The target is a bacterial gamma-glutamylcyclotransferase: MITKLQPHQVFVYGANLAGRHGAGAAKQAMQWGAVYGRDGLSGQTYGICTKDAQIRTLPLHRIQEHVSEFLYESEERPQLEFLVTRIGCGLAGYTDEQIAPMFRHASANVKLPELWVKLLSAQQK

The starting antibody Fv, numbered sequentially along each chain, is: VH: QVQLVQSGAEVKKPGASVKVSCKASGYTFTDHYINWVRQAPGQGLEWIGVIDPEDDETWLDQKFKDRVTITVDKSTSTAYMELSSLRSEDTAVYYCARMSRSVGLITYWGQGTLVTVSS VL: EIVLTQSPATLSLSPGERATLSCRASESVSYLGYLLLNWFQQKPGQPPKLLIHAAKRLQSGVPSRFSGSGSGTDFTLTISSLEPEDFAVYFCQQGDRRTSTFGGGTKVEIK

Folding the sequences together gives this model.
């Protein structure tokens, strides 16, 4: 459980298209600079959209669009360390096996949940 | 900041070879791929190939596979593209461009190198 | 292999008018196979410059009159009110980590 961030660390959470941060990891992100009405990079947070503006779960291909955007943005900021939560697997309701493959080509400064690291290693065999 | 600086224009005869250089600065050279793309006069962009500077692995478009060699020199942060058996239709501006490792996005481009192939 | 088809090939407009440029991918984005769609501007004698990445994200320093939209197979670049410096050729691009595909371009020219 992440309770403090070093200055170079960014908390990566599941967001919605309206930028409403009222529950789960999104509510936690408010303490590190998530801003109402915003997804993406804000302060020491990064919101990856997993839900639409009406808080309905996005289809997997739409979540993948937002994950791909995050992968590019994080790769361009190698001085930062991105701490990824299990986005899409909580309130959005997808499994780790469905979401983790989206992060397969994450750059070295992206720190994935340990379960996802195990899943991705097993799939590469 | 990120900058890709290419070698100067070249004039070549058919059958010769050309080697274009691309010096990268403003980032860690092995953190991103380098693409080569060309543009014939008045035409669109044509992808030639890409190299991973970390391990020298390359991928080339099929039409160039037998005539193109892409290499890097990590010590000088420089990529090279050599095109052999030149023909008049190889007359083009040749660009290097940085590509993201994570998602294949081409981001920063060199200024271009005009290669003219004429008898 | 993904083919990107841009339309129209040429768009003749006056300063102040709205420009709408289309890019269509030959395949729908599939789960785990998605490639980011990007837009570049190219002026005569210059290399392409990235305007928009991930279909809708403006690159730093790009004026807000530029916007991108779309997903799946159909993507749009919009310039809300053309400025003189916006008359150029625009390319869409997608790529994975091993290949890249460009659209044929849309030339936006002054009427």
């Amino acid at each position: 459980m992440i309770t403090k961030l070093q200055p170079h660390q960014v908390f990566v959470y599941g967001a919605n298209l309206a930028g409403r941060h009222g529950a789960g990891a999104a509510k936690q992100a408010m303490q590190w600079g998530a801003v109402y009405g915003r997804d993406g990079l804000s302060g020491q947070t990064y919101g990856i959209c997993t839900k639409d503006a009406q808080i309905r779960t996005l289809p997997l291909h739409r979540i993948q669009e937002h994950v791909s955007e995050f992968l590019y943005e994080s790769e361009e900021r190698p001085q930062l360390e991105f701490l990824v939560t299990r986005i899409g697997c909580g309130l959005a309701g997808y499994t780790d096996e469905q979401i983790a493959p989206m992060f397969r080509h994450a750059s070295a400064n992206v720190k994935l949940p340990e379960l996802w690291v195990k899943l991705l290693s097993a799939q590469q065999k | 900041q990120v900058q890709l600086v290419q070698s100067g224009a070249e004039v070549k005869k058919p059958g010769a070879s050309v080697k274009v250089s691309c010096k990268a600065s403003g980032y860690t050279f092995t953190d991103h791929y380098i693409n080569w793309v060309r543009q014939a006069p008045g035409q669109g962009l044509e992808w030639i190939g890409v190299i991973d500077p970390e391990d020298d692995e390359t991928w080339l478009d099929q039409k160039f596979k037998d005539r193109v060699t892409i290499t890097v020199d990590k010590s000088t942060s420089t990529a090279y593209m050599e095109l052999s058996s030149l023909r008049s239709e190889d007359t083009a501006v040749y660009y290097c461009a940085r590509m993201s490792r994570s998602v294949g996005l081409i981001t920063y481009w060199g200024q271009g190198t005009l290669v003219t192939v004429s008898s | 292999e993904i083919v990107l088809t841009q339309s129209p090939a040429t768009l003749s407009l006056s300063p102040g008018e709205r420009a709408t440029l289309s890019c269509r991918a030959s395949e729908s984005v599939s789960y785990l196979g998605y490639l980011l769609l990007n837009w570049f501007q190219q002026k005569p004698g210059q290399p392409p410059k990235l305007l928009i990445h991930a279909a809708k994200r403006l690159q730093s320093g790009v004026p807000s009159r530029f916007s991108g939209s779309g997903s799946g197979t159909d993507f749009t670049l919009t310039i809300s009110s053309l400025e003189p410096e916006d008359f150029a050729v625009y390319f869409c691009q997608q790529g994975d980590r091993r290949t890249s595909t460009f659209g044929g371009g849309t030339k936006v020219e002054i009427k």

All structures and binding effects described here are predicted by computation, and none has been measured.

## Mutant 1

If heavy-chain R101L and light-chain Y31F are applied, predicted binding goes down sharply. Leu101 keeps the backbone hydrogen bond that Arg101 makes to target Glu75, but brings no positive charge to this acidic area. In light-chain CDR-L1, Tyr31 rests against target Leu60 and Met102 and hydrogen-bonds to the backbone of Gln98. Phe31 lacks the hydroxyl and meets target His61 instead. The pose shifts, and light-chain Leu32 loses target Gln64 and Pro101. Either change could be responsible, and the starting design stays.

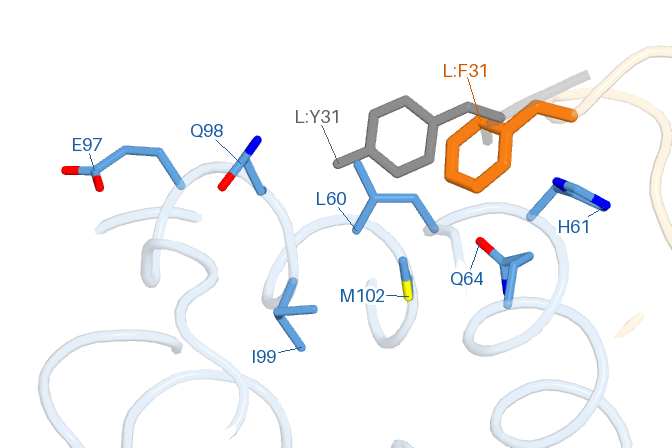
Light-chain Y31F near target Leu60, His61, Gln98 and Met102, with the old side chain gray, the new one orange and target residues blue. Only one of the repeated predictions is pictured each time, with dashes for its possible hydrogen bonds; only those that persist from model to model count as bonds in the text.

## Mutant 2

Predicted binding for heavy-chain S102H/V103F is far weaker than for the best design so far. In CDR-H3, Ser102 sits against target Leu71 and hydrogen-bonds to its backbone and to Glu75, while Val103 nestles among target Ser68, Leu71 and Tyr72. The mutant has no reliable pose, perhaps because the rings crowd a spot where the loop runs close to the helix.

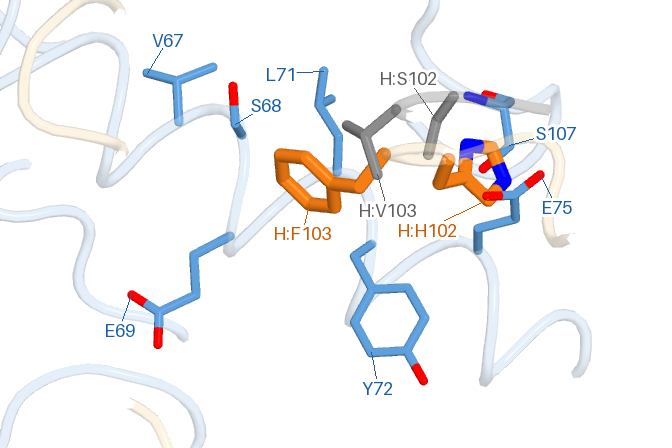
Heavy-chain S102H/V103F laid onto the earlier pose, beside target Ser68, Leu71, Tyr72 and Glu75.

## Mutant 3

With heavy-chain V103T/T107A, the complex is predicted to weaken greatly. Thr103 puts a hydroxyl where valine meets the largely nonpolar target Leu71 and Tyr72, and Ala107 shortens a side chain that leans on Tyr72. Poorer nonpolar packing is a plausible cause, though no dependable pose emerges to show it.

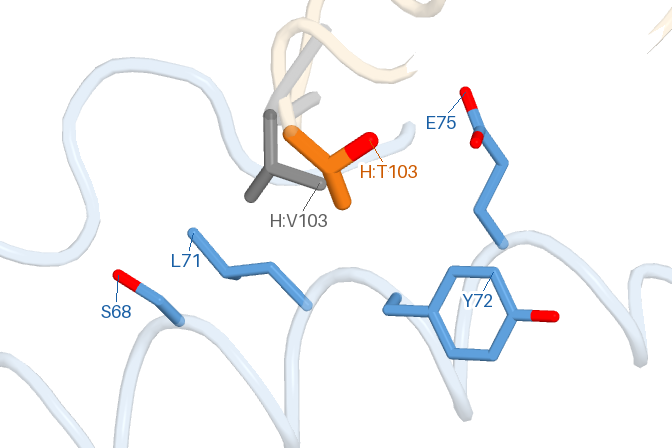
Heavy-chain V103T near target Ser68, Leu71, Tyr72 and Glu75.

## Mutant 4

If heavy-chain H32N/R98K/T107I and light-chain R97Y are introduced, binding is expected to fall steeply. Originally, heavy-chain His32 lies against target Glu75, Arg98 forms a salt bridge with Glu76, and Thr107 touches Tyr72. Light-chain Arg97 hydrogen-bonds to target His105. Lysine keeps the charge but lacks arginine's reach and forked tip. The mutant cannot be placed with confidence, and no single change can be blamed.

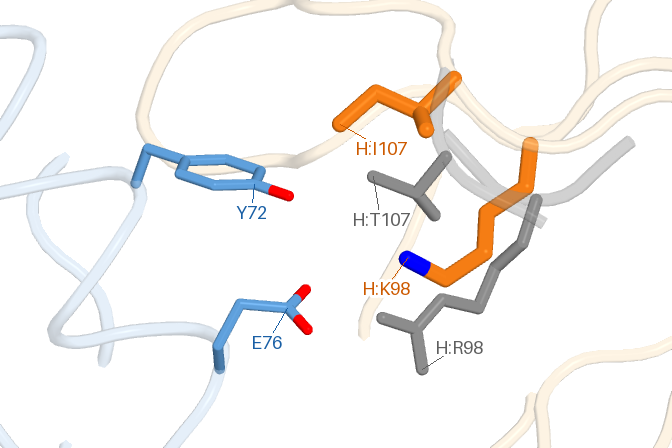
Heavy-chain R98K/T107I near target Tyr72 and Glu76.

## Mutant 5

Binding for heavy-chain R101H/S102I/Y108N with light-chain Y31T is computed to be much weaker than for the best design so far. Ile102 cannot make serine's side-chain hydrogen bonds, His101 gives up most of the positive charge near target Glu75, and light-chain Thr31 is probably too short to replace tyrosine's contacts. Heavy-chain Tyr108 only grazes target Glu76 to begin with. The pose is uncertain, so these explanations are tentative.

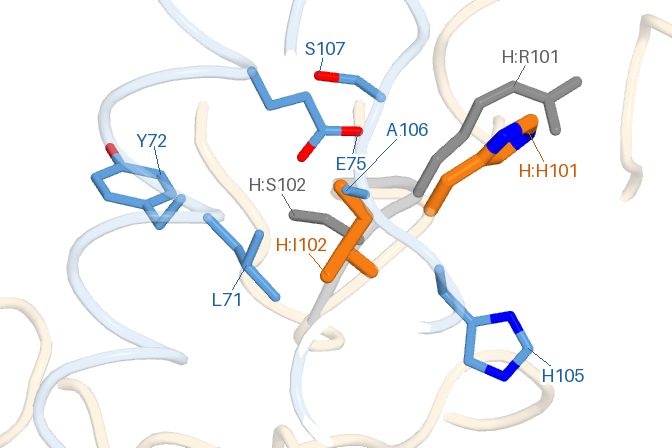
Heavy-chain R101H/S102I near target Leu71, Tyr72 and Glu75.

## Mutant 6

Owing to heavy-chain S100H/S102I and light-chain Y34Q/R97S, the modelled complex weakens markedly. Heavy-chain position 102 again loses its hydroxyl, and histidine adds bulk where Ser100 brushes target Tyr72 and Glu75. The light chain gives up the Tyr34 ring, which covers target Gln64, Glu65 and Ser68, and the long Arg97 that reaches His105. No trustworthy pose separates these effects.

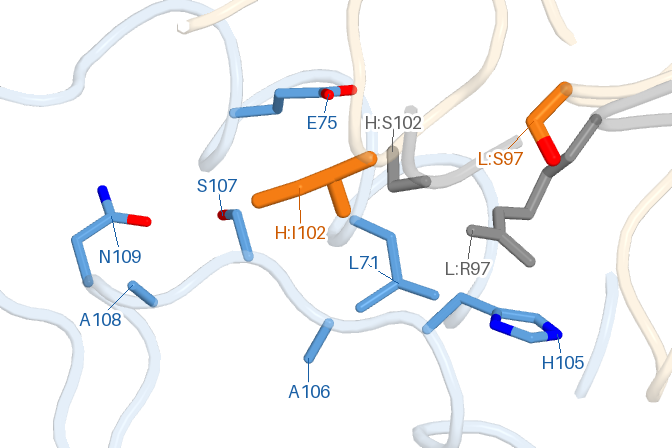
Heavy-chain S102I and light-chain R97S laid onto the earlier pose, near target Leu71, Glu75 and His105.

## Mutant 7

If heavy-chain S102D and light-chain Y31R/H53N/A54L are applied, predicted binding drops a long way. Asp102 replaces a hydrogen-bond donor with a negative charge beside target Glu75, which probably repels it. The light chain loses the Tyr31 ring at target Leu60 and Met102 and the His53 ring at Tyr72, while leucine enlarges Ala54 against Glu69. The mutant finds no convincing placement.

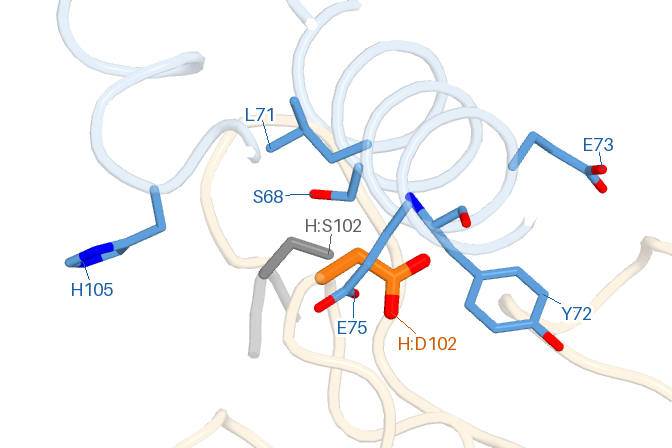
Heavy-chain S102D laid onto the earlier pose, near target Leu71, Tyr72 and Glu75.

## Mutant 8

Predicted binding for heavy-chain S102N/V103R falls far below that of the best design so far, still the starting one. Asparagine can donate hydrogen bonds but is larger than serine, and arginine brings a long, charged side chain to valine's seat on target Leu71 and Tyr72. The pose is unresolved. Fit may matter more here than the charge of the surrounding surface.

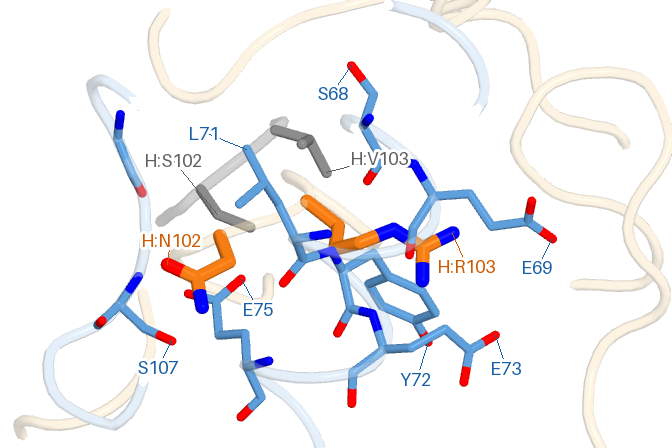
Heavy-chain S102N/V103R laid onto the earlier pose, near target Ser68, Leu71, Tyr72 and Glu75.

## Mutant 9

Owing to light-chain G33N/K56S, the complex is predicted to strengthen. Neither old residue holds a steady contact with the target, and Asn33 makes none either, but Ser56 in CDR-L2 hydrogen-bonds to target Glu65. The pose shifts: light-chain Arg57 also settles against Glu65, His53 against Glu69 and Tyr31 against Gln64, while Leu32 lets go of Gln64 and Pro101, and Tyr34 of Gln64. A short donor may suit Glu65 better than a flexible lysine, although the changes are not tested apart. Both are carried forward.

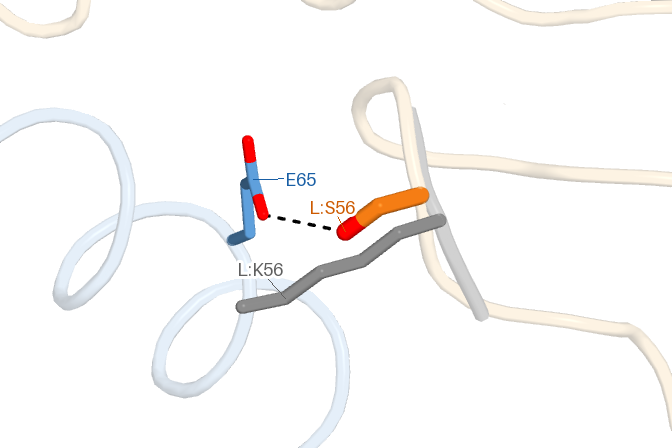
Light-chain K56S beside target Glu65, with the old binder laid onto the new pose.

## Mutant 10

If heavy-chain H32Y and light-chain Y31D are added, predicted binding goes up. In the shifted pose, His32 of CDR-H1 hydrogen-bonds to target Glu76. Tyr32 keeps that bond and also lays its larger ring against Glu75. Light-chain Asp31 gives up tyrosine's packing with target Leu60, Gln64 and Met102 and only skims Gln64, while neighbouring Leu32 picks up Met102. The extra heavy-chain contact may explain the gain, and the light-chain ring appears dispensable in this pose. Both changes are kept.

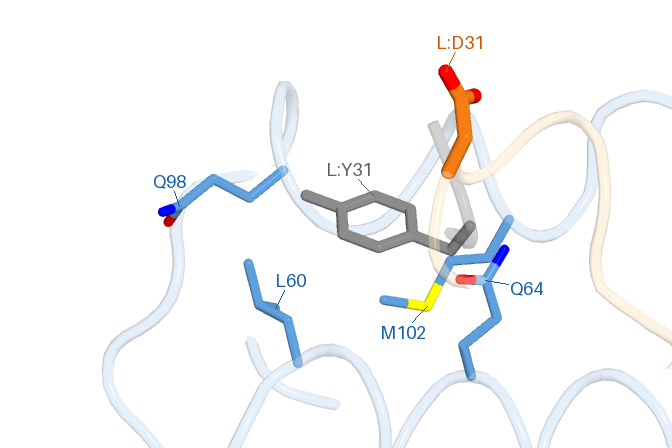
Light-chain Y31D near target Leu60, Gln64, Gln98 and Met102.

## Mutant 11

Binding for heavy-chain S102E/T107V is expected to be much weaker than for the best design so far. Valine is about the size of the threonine that touches target Tyr72. Glutamate is the more drastic change, putting a longer, acidic side chain where serine bonds to target Glu75. Crowding and repulsion are likely, but no reliable pose confirms them.

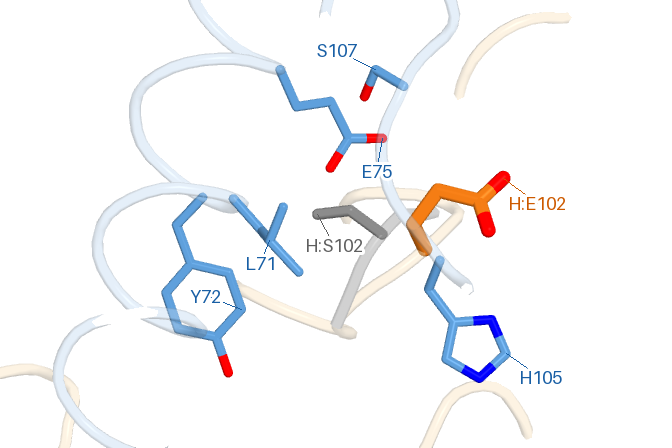
Heavy-chain S102E near target Leu71, Tyr72 and Glu75.

## Mutant 12

With heavy-chain E54D/S100D/V103T/G104S, the computed complex weakens severely. Ser100 now lies against target Tyr72, and aspartate there brings negative charge near Glu75 and Glu76. Thr103 again makes the contact with target Leu71 more polar. Heavy-chain Glu54 and Gly104 have no lasting target contacts, though replacing glycine could strain CDR-H3. The mutant's placement is uncertain.

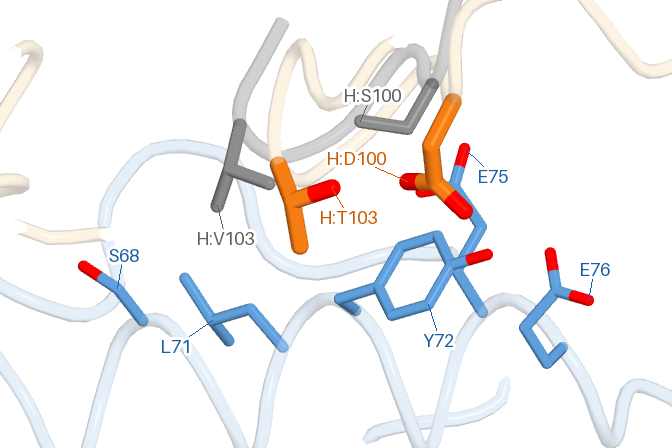
Heavy-chain S100D/V103T laid onto the earlier pose, near target Leu71, Tyr72, Glu75 and Glu76.

## Mutant 13

If light-chain L35F/R57F is applied, binding is predicted to go down steeply. Arg57 lies across target Glu65 and Glu69 and forms a salt bridge with Glu69. Phe57 covers both and adds His66, but cannot pair with a charge. Position 35 stays clear of the target. Despite new hydrogen bonds from light-chain His53 to target Glu69 and Gln59 to Tyr72, packing is lost at heavy-chain Ser100 and light-chain Leu32 and Ala54. The missing salt bridge is the likeliest cause.

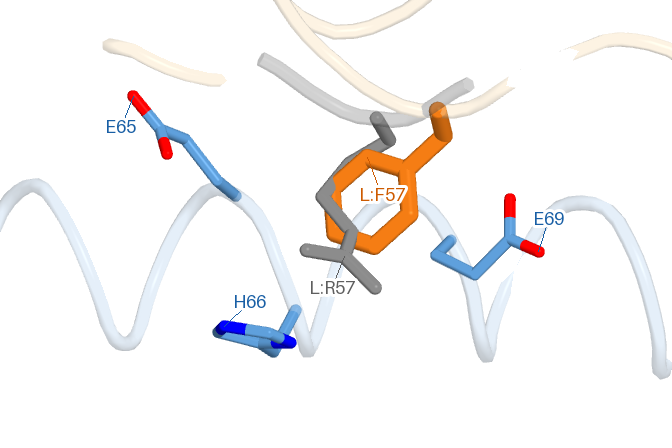
Light-chain R57F against target Glu65, His66 and Glu69.

## Mutant 14

Predicted binding for heavy-chain Y108R with light-chain L35G is far lower than for the best design so far. Tyr108 only brushes target Tyr72, and Arg108 finds no steady partner. Neither Leu35 nor Gly35 holds a target contact. Yet the pose shifts, parting heavy-chain Ser100 from target Tyr72, light-chain Leu32 from Met102 and light-chain Ala54 from Glu65. Direct contacts explain little, and the replaced residues may support the loops.

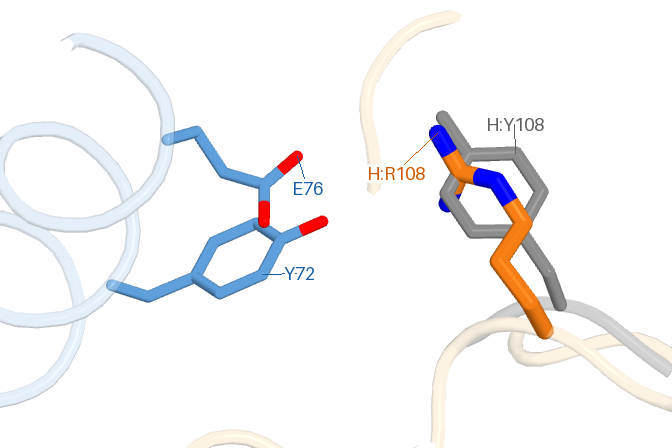
Heavy-chain Y108R near target Tyr72 and Glu76.

## Mutant 15

Owing to heavy-chain D31S/T107V and light-chain V29D/Q59H, the modelled complex strengthens. Ser31 grazes target Glu75 as aspartate does, but without the like charge, and Val107 keeps the Tyr72 contact with a fully nonpolar side chain. Neither light-chain position engages the target steadily. Elsewhere, heavy-chain Tyr32 gains a hydrogen bond to the backbone of target Glu75, and light-chain Tyr34 meets Leu60 and His61, while Leu32 releases Met102. Credit cannot be divided, but tolerance of Val107 here points to S102E as the trouble in mutant 11. All the changes are carried forward.

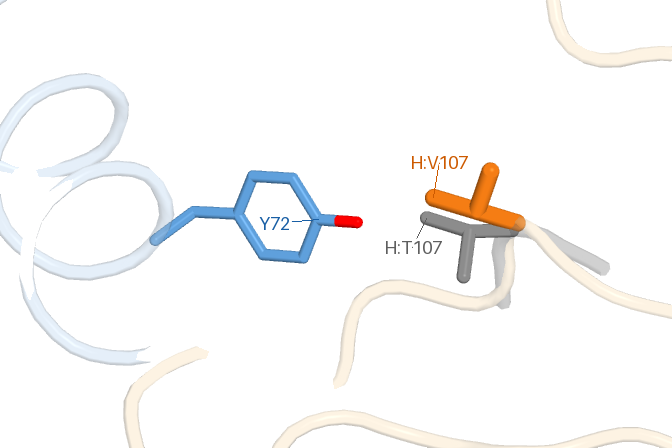
Heavy-chain T107V against target Tyr72.

## Mutant 16

If heavy-chain V103L and light-chain L32R are introduced, predicted binding falls sharply. Leu103 keeps valine's contacts with target Ser68 and Leu71 and adds Tyr72. Leu32 sits loosely by target Glu97 and Pro101, whereas Arg32 hydrogen-bonds to the backbone at Met102 and Arg104, and light-chain Asp31 gains bonds to Arg104 and His105. However, heavy-chain Ser102 loses both its packing and its hydrogen bond with target Leu71, and Ser100 leaves Tyr72. Gains at the edge apparently fail to repay the disturbance to CDR-H3.

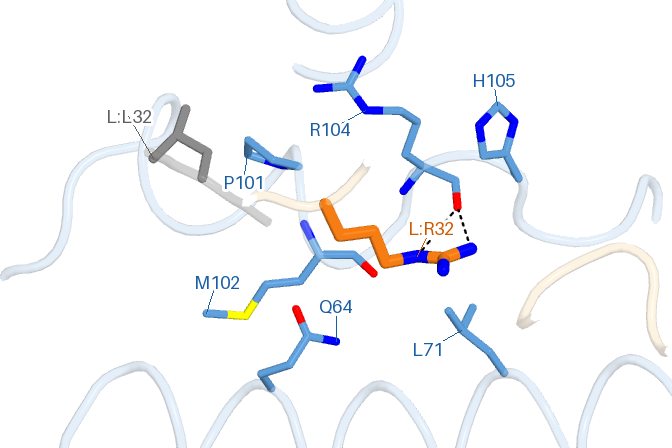
Light-chain L32R near target Pro101, Met102, Arg104 and His105, with the old binder laid onto the new pose.

## Mutant 17

Binding for heavy-chain S31H/S102L is computed to be far weaker than for the best design so far. His31, like serine, only skims target Glu75. Leu102 fits against target Leu71, Glu75 and Ser107, but the hydrogen bonds of Ser102 are gone, and a new one from heavy-chain Ser100 to Glu75 does not compensate. This suggests that packing cannot substitute for serine's polar contacts.

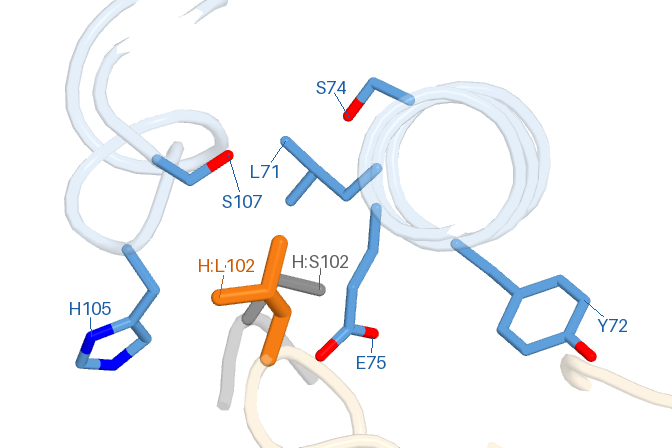
Heavy-chain S102L near target Leu71, Glu75 and Ser107.

## The final design

The best design overall is mutant 15, which carries heavy-chain D31S/H32Y/T107V and light-chain V29D/Y31D/G33N/K56S/Q59H. It has a confidently modelled interface and is predicted to bind far better than the start.

Its sequence is: VH: QVQLVQSGAEVKKPGASVKVSCKASGYTFTSYYINWVRQAPGQGLEWIGVIDPEDDETWLDQKFKDRVTITVDKSTSTAYMELSSLRSEDTAVYYCARMSRSVGLIVYWGQGTLVTVSS VL: EIVLTQSPATLSLSPGERATLSCRASESDSDLNYLLLNWFQQKPGQPPKLLIHAASRLHSGVPSRFSGSGSGTDFTLTISSLEPEDFAVYFCQQGDRRTSTFGGGTKVEIK

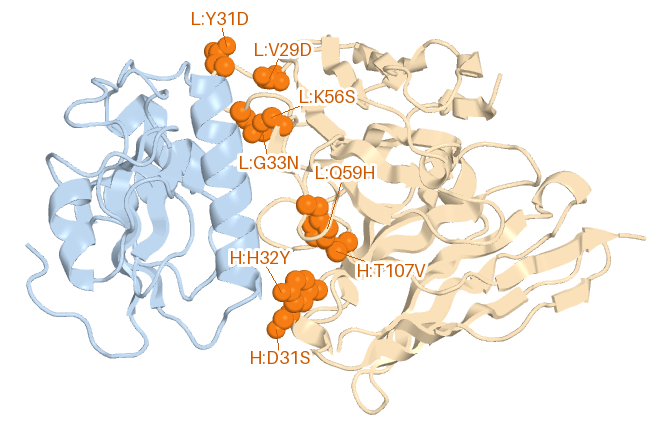
The whole final complex, with the target pale blue, the binder pale orange and the side chains that differ from the start as orange spheres.

## What the target wants

The predictions favor a binder that follows the target's acidic, helical surface from Leu60 to Glu76. At one end, they favor a small hydroxyl at heavy-chain 102, bonding to target Glu75 and the Leu71 backbone, beside a compact nonpolar Val103. Every mutant altering either position fares much worse, though always alongside another change. Heavy-chain Ser100, Leu105 and Val107 surround target Tyr72, Tyr32 offers a ring and hydrogen bonds to Glu75 and Glu76, and Arg98 pairs with Glu76.

On the light chain, the predictions favor a short donor at 56 for target Glu65 and a positive Arg57 for Glu69. Asn33 hydrogen-bonds to target Gln64 in the final design, the Tyr34 ring covers Leu60, His61 and Gln64, and Arg97 reaches His105.

They disfavor bulk or polarity that disturbs heavy-chain 102 and 103, acidic side chains facing target Glu75, and trading a salt bridge or central hydrogen bonds for more packing or peripheral contacts. Residues with little target contact, such as light-chain Leu35 and heavy-chain Tyr108, also call for care, since they may hold the loops in shape.